# Substitutions in a nanobody modelled against TusB

The target was the sulfurtransferase complex subunit TusB from an unclassified Candidatus Rokubacteria organism, and the binder was a 126-residue nanobody.

Target sequence: MPHVLHLFKAPVPSHALSVIRRQSREPDTTLTVVLMQGAEIPPLPSGVRVQRLAEESSLPGADILTYADLLDLIFSADQVISW

Starting nanobody sequence: QVQLVESGGGLVQAGGSLRLSCAASGLDVSKYIMAWFRRAPGKEREFVAAITLVLDRTYYADSVKGRFTISRDHAKNTVSLQMNSLRPEDTAVYYCAATPPIPSSWLVREEYYDYWGQGTRVTVSA

Co-folded model of the target and the binder:
């Protein structure tokens, strides 16, 4: 089952959104979007996982990725796309 | 088609041990977060243990810490839960679950797990 990981820094290119929306229609594809360094992205289709990487200066938060979590994502992905 | 099948449940006396196993097909356990949840009679399903990918990080509910051990066998494509020093309150149906990596703070939340087994019953008698 393909795991596709999209990594974003600001600014988020508009053509990346088109790619993600097309991929979200593919059956059995798992999509994860990781937002870094203040990147913001418009709402994506349900089923696309959107997660934020903790910044060095960030306070601890239950809803954000640690760097160890990001390594797990990269290790598990079949495709990693850095924008 | 993804399938998770638990085994190893049964009846055991308090203080005893059981080892649960979860056989996976249609997914590679080395690329998924694997977890165990349980549901006691009349209660909501609760987190028991999880194992992540890189660095072999493991997480346990406070009620089982020190007594239960989660492990993964890449060659057999299985995940196990070794349960020692069992207590009557450990009586439950135990479920294997899998998800692509998620924030570690979310591991206790059952709604983030994509795949589930049918469960195996564990009964601990006084």

The site centred on a target helix bearing acidic Asp69 and Asp72 among Ala68, Leu71, Leu73, Phe75 and Ser76. Target strands contributed His3, Thr30, Arg49, Gln51, Ile64 and Leu65, while loops supplied Ala62, Asp63 and Asp78. The nanobody met this surface with its three binding loops, CDR1, CDR2 and CDR3. Numbering is sequential along each chain and follows no antibody scheme.

All structures and binding changes were computed by a structure prediction model, and none was measured. Each variant was built from and compared with the running best, initially the starting sequence.

## Trial 1: p.Lys31Ser

The binder with p.Lys31Ser was predicted to underperform the running best. In CDR1, Lys31 had rested against target Ser76 and formed a salt bridge with Asp78. The variant could not be placed reliably, but a short, neutral serine presumably forfeited that charge pairing.

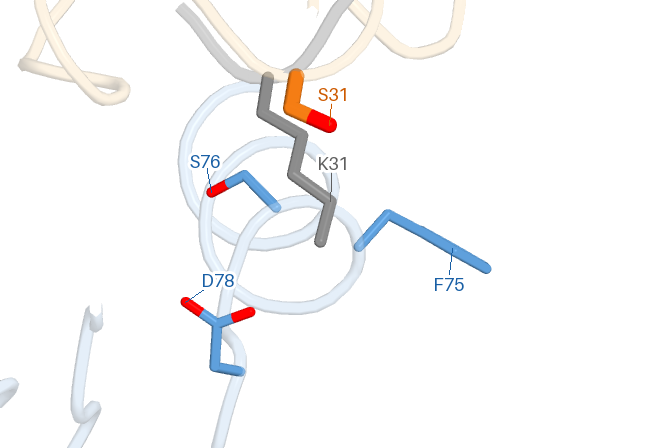
The p.Lys31Ser substitution near target Ser76 and Asp78, with the old side chain gray, the new one orange and target residues blue. These views use one predicted model apiece and draw its polar contacts as dashes; the text goes by what most predictions agree on, which may be fewer bonds.

## Trial 2: p.Pro101Tyr

In mutant p.Pro101Tyr, predicted target binding was diminished. Pro101 of CDR3 had nestled against Asp72, Leu73 and Ser76 on the target helix. No dependable arrangement emerged for the variant; tyrosine may have been too bulky, or the loop may have needed proline's rigidity.

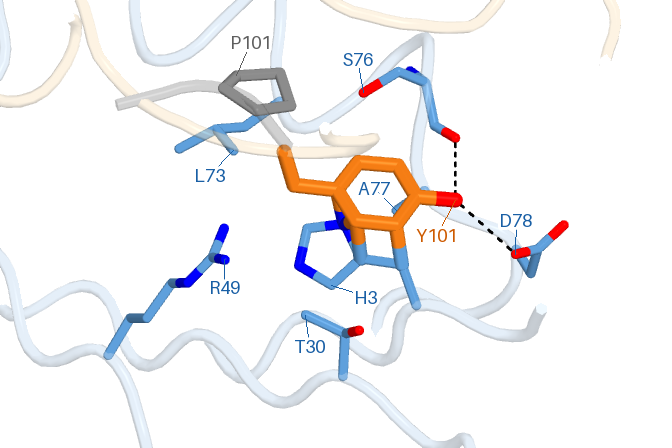
The p.Pro101Tyr substitution near target Leu73 and Ser76.

## Trial 3: p.Ser104Asp and p.Ser105Pro

All told, the variant with p.Ser104Asp and p.Ser105Pro was expected to bind more weakly. In CDR3, Ser104 had hydrogen-bonded to target Asp69, and Ser105 to the backbone of target Ala62. Aspartate could have repelled Asp69, and proline lacks a hydrogen-bond donor, but the new pose was uncertain and neither substitution was tested alone.

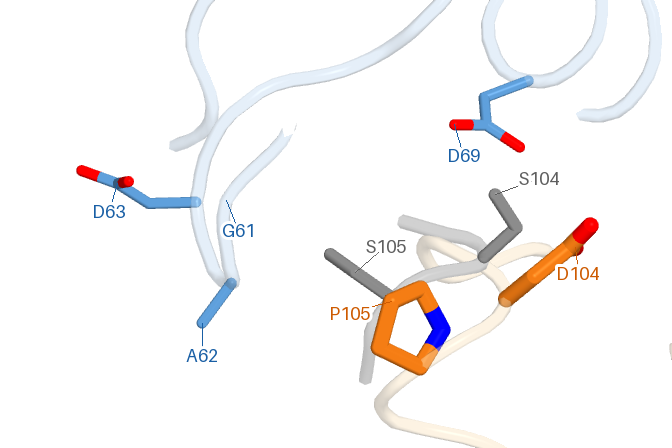
The p.Ser104Asp and p.Ser105Pro substitutions beside target Ala62 and Asp69.

## Trial 4: p.Arg57Val and p.Ile102Asp

Modelled binding after p.Arg57Val and p.Ile102Asp was far worse than that of the running best. Arg57 of CDR2 had formed salt bridges with target Asp69 and Asp72, whereas Ile102 of CDR3 had only grazed the target. The variant's placement was unreliable. Removing a positive charge while adding a negative one probably suited the acidic helix poorly, although the two effects could not be separated.

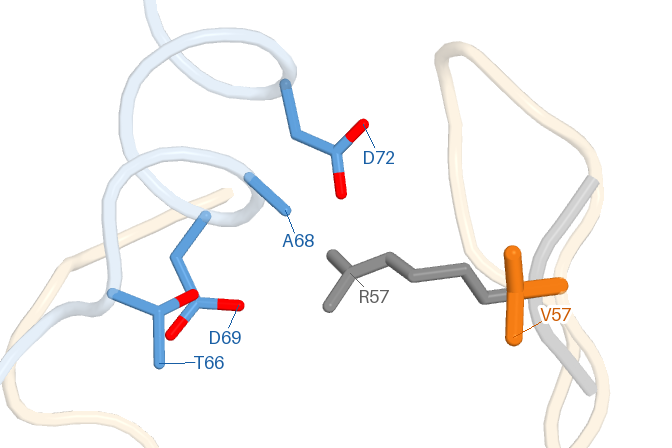
The p.Arg57Val substitution, laid onto the earlier design's pose, near target Ala68, Asp69 and Asp72.

## Trial 5: p.Leu53Pro

In models of the complex, the p.Leu53Pro variant bound more favorably and became the running best. Leu53 of CDR2 had lain against target Asp72, Phe75 and Ser76, of which proline kept Asp72 and Ser76. Binder Thr52 gained a hydrogen bond to Asp72, and binder Val54 settled against Asp72 and Ser76.

Proline restricts the backbone and may have held its neighbours in a shape that fitted the helix. This apparently outweighed losses in CDR3, where Pro101 left target Ser76 and Tyr112 lost its backbone hydrogen bond to target Arg49.

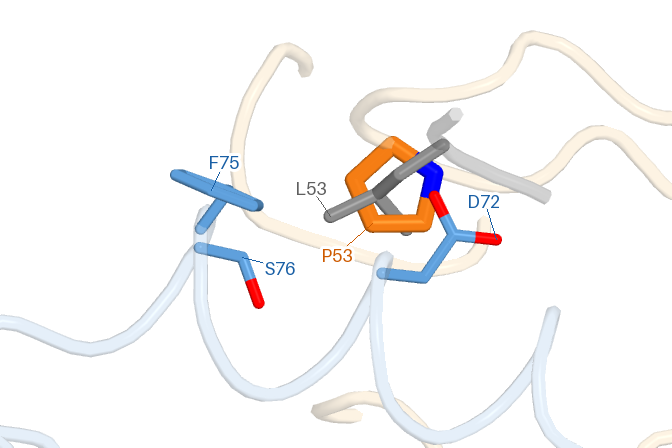
The p.Leu53Pro substitution beside target Asp72, Phe75 and Ser76.

## Trial 6: p.Pro100Leu

The model suggested that p.Pro100Leu enhanced recognition of the target, and it was carried forward. At this CDR3 position, both residues touched target His3 and Thr30 and made a backbone hydrogen bond to Arg49, although leucine no longer packed against Arg49. These contacts did not explain the gain.

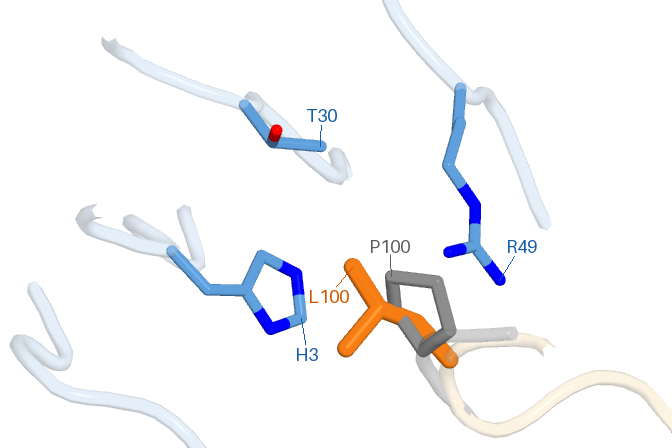
The p.Pro100Leu substitution near target His3, Thr30 and Arg49.

## Trial 7: p.Ile102Phe and p.Trp106Leu

The binder with p.Ile102Phe and p.Trp106Leu was predicted to outbind the running best, and both CDR3 substitutions were kept. Phe102, like isoleucine, merely brushed the target. Trp106 had leaned on target Asp63, whereas Leu106 met Ala62, and binder Pro101 gained contact with target Asp72. Leucine against alanine is a reasonable nonpolar pairing, but neither substitution could be credited individually.

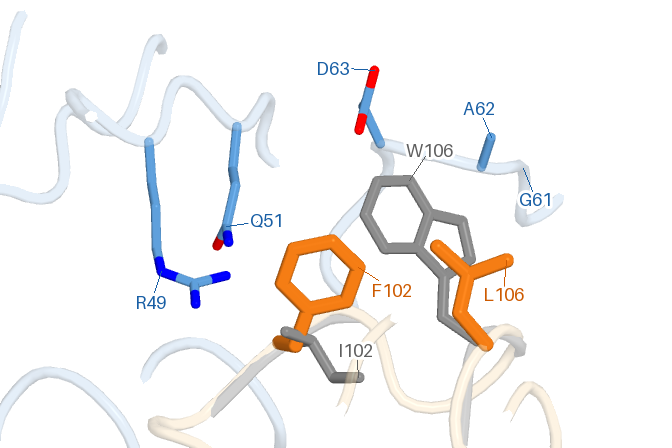
The p.Ile102Phe and p.Trp106Leu substitutions with target Arg49, Gln51, Ala62 and Asp63.

## Trial 8: p.Pro53Lys

In mutant p.Pro53Lys, predicted target binding was greatly diminished. Binder Pro53 had sat against target Asp72 and Ser76, and the lysine variant yielded no trustworthy pose. Despite the nearby acid, a long, flexible, positive residue seemed a poor replacement for the compact ring.

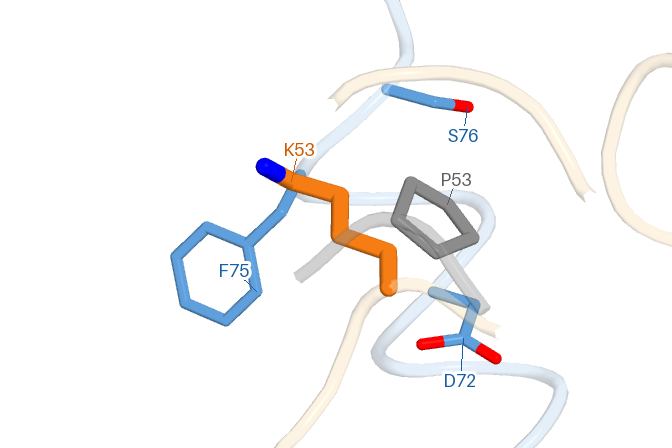
The p.Pro53Lys substitution beside target Asp72, Phe75 and Ser76.

## Trial 9: p.Pro53Leu and p.Leu106Arg

Overall, the variant with p.Pro53Leu and p.Leu106Arg was expected to bind more weakly. Leu53 still touched target Asp72 and Ser76, and Arg106 still touched target Ala62. However, binder Thr52 lost its hydrogen bond to Asp72, and binder Val54 and Leu55 parted from Ser76 and Ala68, respectively. New packing elsewhere did not appear to compensate. The losses pointed toward CDR2, although this pair alone could not assign the cause.

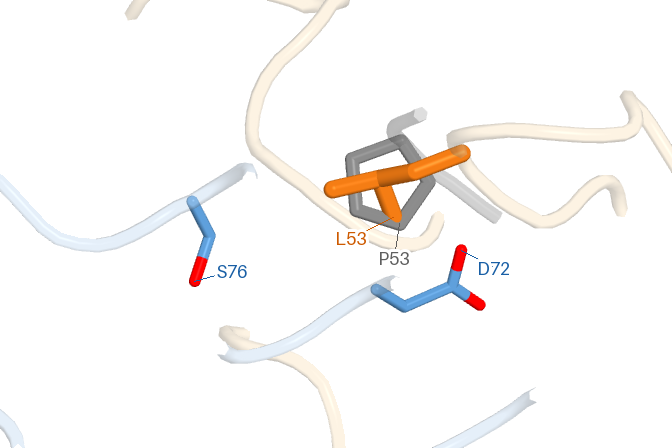
The p.Pro53Leu substitution near target Asp72 and Ser76.

## Trial 10: p.Val54Trp and p.Phe102Val

Computed binding after p.Val54Trp and p.Phe102Val was on par with that of the running best, which was retained. In CDR2, Trp54 preserved valine's backbone hydrogen bond to target Asp72 and its packing against Asp72 and Phe75, but not Ser76. Binder residue 102 remained peripheral. Both positions seemed to tolerate a change in size, unless opposing effects cancelled.

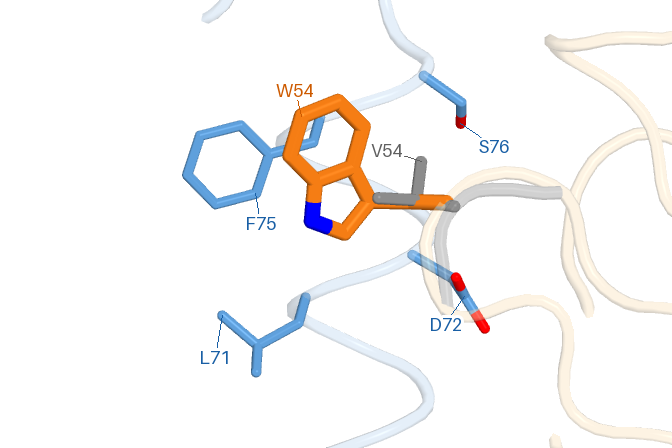
The p.Val54Trp substitution with target Leu71, Asp72, Phe75 and Ser76.

## Trial 11: p.Pro103Glu and p.Leu106Met

In the modelled complex, the variant with p.Pro103Glu and p.Leu106Met bound far less favorably than the running best. Pro103 of CDR3 had lain along target Asp63, Ile64 and Leu65. Glutamate lost the Asp63 contact and brought its negative charge close to target Asp69, while Met106 maintained contact with target Ala62. Repulsion was therefore the likelier cause, though it was not isolated.

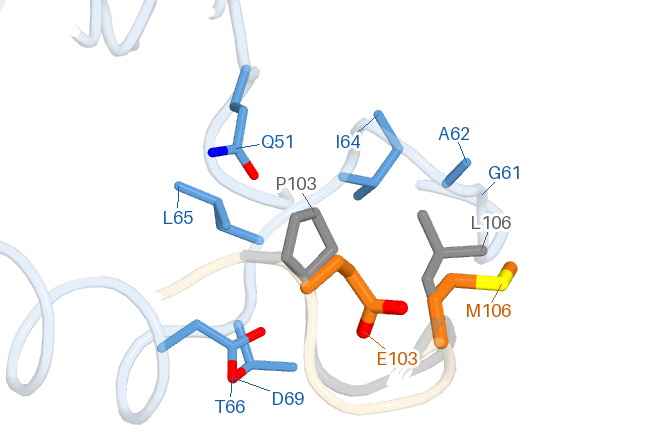
The p.Pro103Glu and p.Leu106Met substitutions near target Ala62, Ile64, Leu65 and Asp69.

## Trial 12: p.Pro53Leu

The model suggested that p.Pro53Leu alone hindered recognition of the target. Leu53 added a backbone hydrogen bond to target Asp72, and binder Val54 and Pro101 reached target Leu71 and Ser76, respectively. Yet binder Thr52, Val54 and Leu55 lost the same contacts as in trial 9. Those losses thus did not require Arg106, supporting the inference that proline worked by positioning its neighbours.

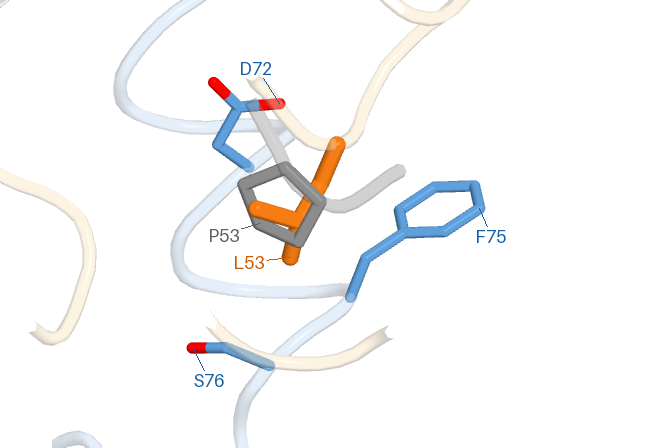
The p.Pro53Leu substitution beside target Asp72, Phe75 and Ser76.

## Trial 13: p.Lys31Tyr

The binder with p.Lys31Tyr was predicted to fall far short of the running best. Tyrosine rested on target Ser76 but gave up the salt bridge to Asp78, and binder Val54 lost its packing against target Asp72. As with serine, the missing positive charge offered the simplest explanation.

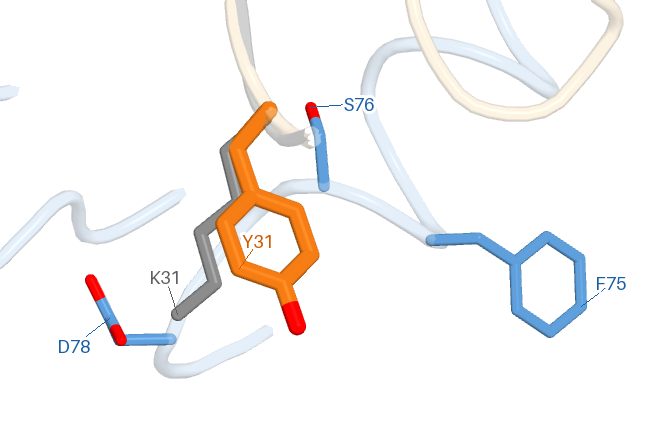
The p.Lys31Tyr substitution near target Phe75, Ser76 and Asp78.

## Trial 14: p.Leu106Val

In mutant p.Leu106Val, predicted target binding was preserved, and the running best stayed unchanged. Valine met target Ala62 as leucine had. Binder Pro103 also reached Ala62, while binder Pro101 withdrew from target Asp72. A smaller aliphatic side chain apparently sufficed against this target loop.

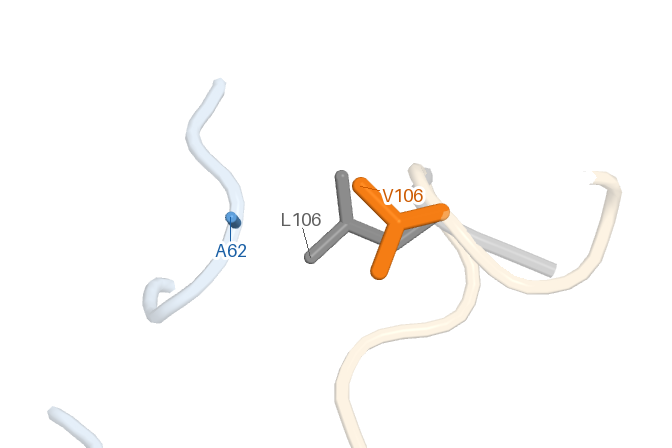
The p.Leu106Val substitution beside target Ala62.

## Trial 15: p.Lys31Asn and p.Ser104Phe

All told, the variant with p.Lys31Asn and p.Ser104Phe was expected to bind much more weakly. Asn31 touched target Ser76 without replacing the salt bridge to Asp78. Phe104 kept the backbone hydrogen bond to target Asp69 but lacked the one from serine's hydroxyl. Either polar loss, or both, could have been responsible.

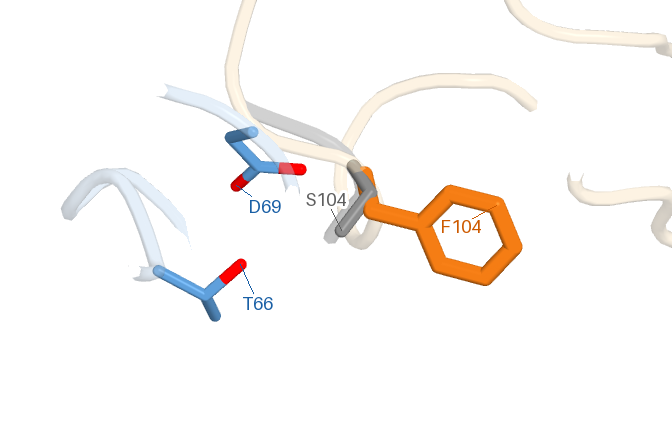
The p.Ser104Phe substitution near target Thr66 and Asp69.

## Trial 16: p.Leu55Asn

Predicted binding after p.Leu55Asn was far worse than that of the running best. Leu55 of CDR2 had covered target Ala68, Leu71 and Asp72, with a backbone hydrogen bond to Asp72. Asparagine made no lasting contact, binder Thr52 lost its hydrogen bond, and binder Pro53 and Val54 shifted from target Ser76 toward Phe75 and Leu71. Leucine had probably anchored the loop on a nonpolar patch ill suited to an amide.

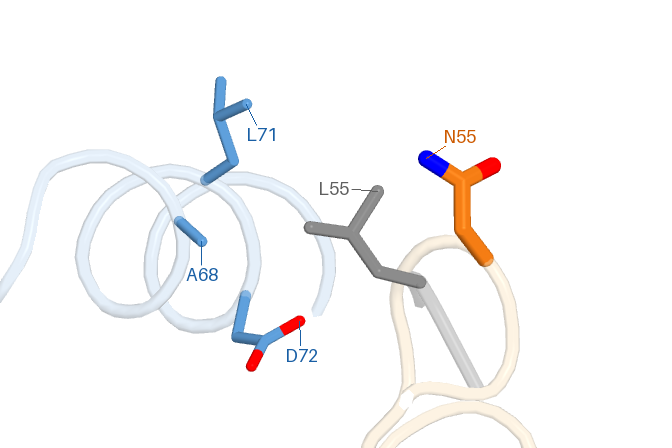
The p.Leu55Asn substitution with target Ala68, Leu71 and Asp72.

## The overall best design

The design from trial 7, carrying p.Leu53Pro, p.Pro100Leu, p.Ile102Phe and p.Trp106Leu, remained the best. Its predicted binding was far better than that of the start, and its interface was modelled with moderate confidence.

Final nanobody sequence: QVQLVESGGGLVQAGGSLRLSCAASGLDVSKYIMAWFRRAPGKEREFVAAITPVLDRTYYADSVKGRFTISRDHAKNTVSLQMNSLRPEDTAVYYCAATLPFPSSLLVREEYYDYWGQGTRVTVSA

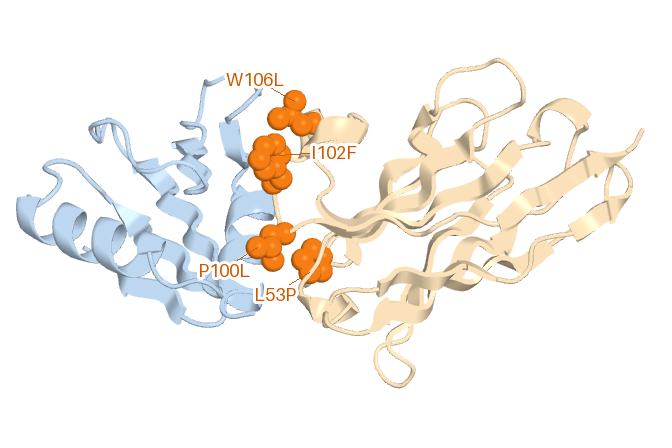
The whole final complex, with the target pale blue, the binder pale orange and side chains that differ from the start as orange spheres.

## What this target wants from a binder

The predictions favored positive charges and hydrogen-bond donors opposite the target's acids: binder Lys31 against Asp78, Arg57 against Asp69 and Asp72, Thr52 against Asp72, and Ser104 against Asp69. Of these, only Lys31 was tested alone. Binder Asp114 also paired with target Arg49 but was never varied.

For packing, the predictions favored binder Pro53, Leu55 and Pro101 against the helix, Leu100 beside target His3 and Thr30, and probably Pro103 along target Ile64 and Leu65. Binder positions 54, 102 and 106 appeared to accept nonpolar side chains of differing size.

The predictions disfavored a neutral residue at binder position 31, leucine or lysine at 53, a polar amide at 55 and a bulky aromatic at 101. Acidic residues at 102 to 104, near target Asp69, also appeared best avoided, although each was tried only alongside another substitution.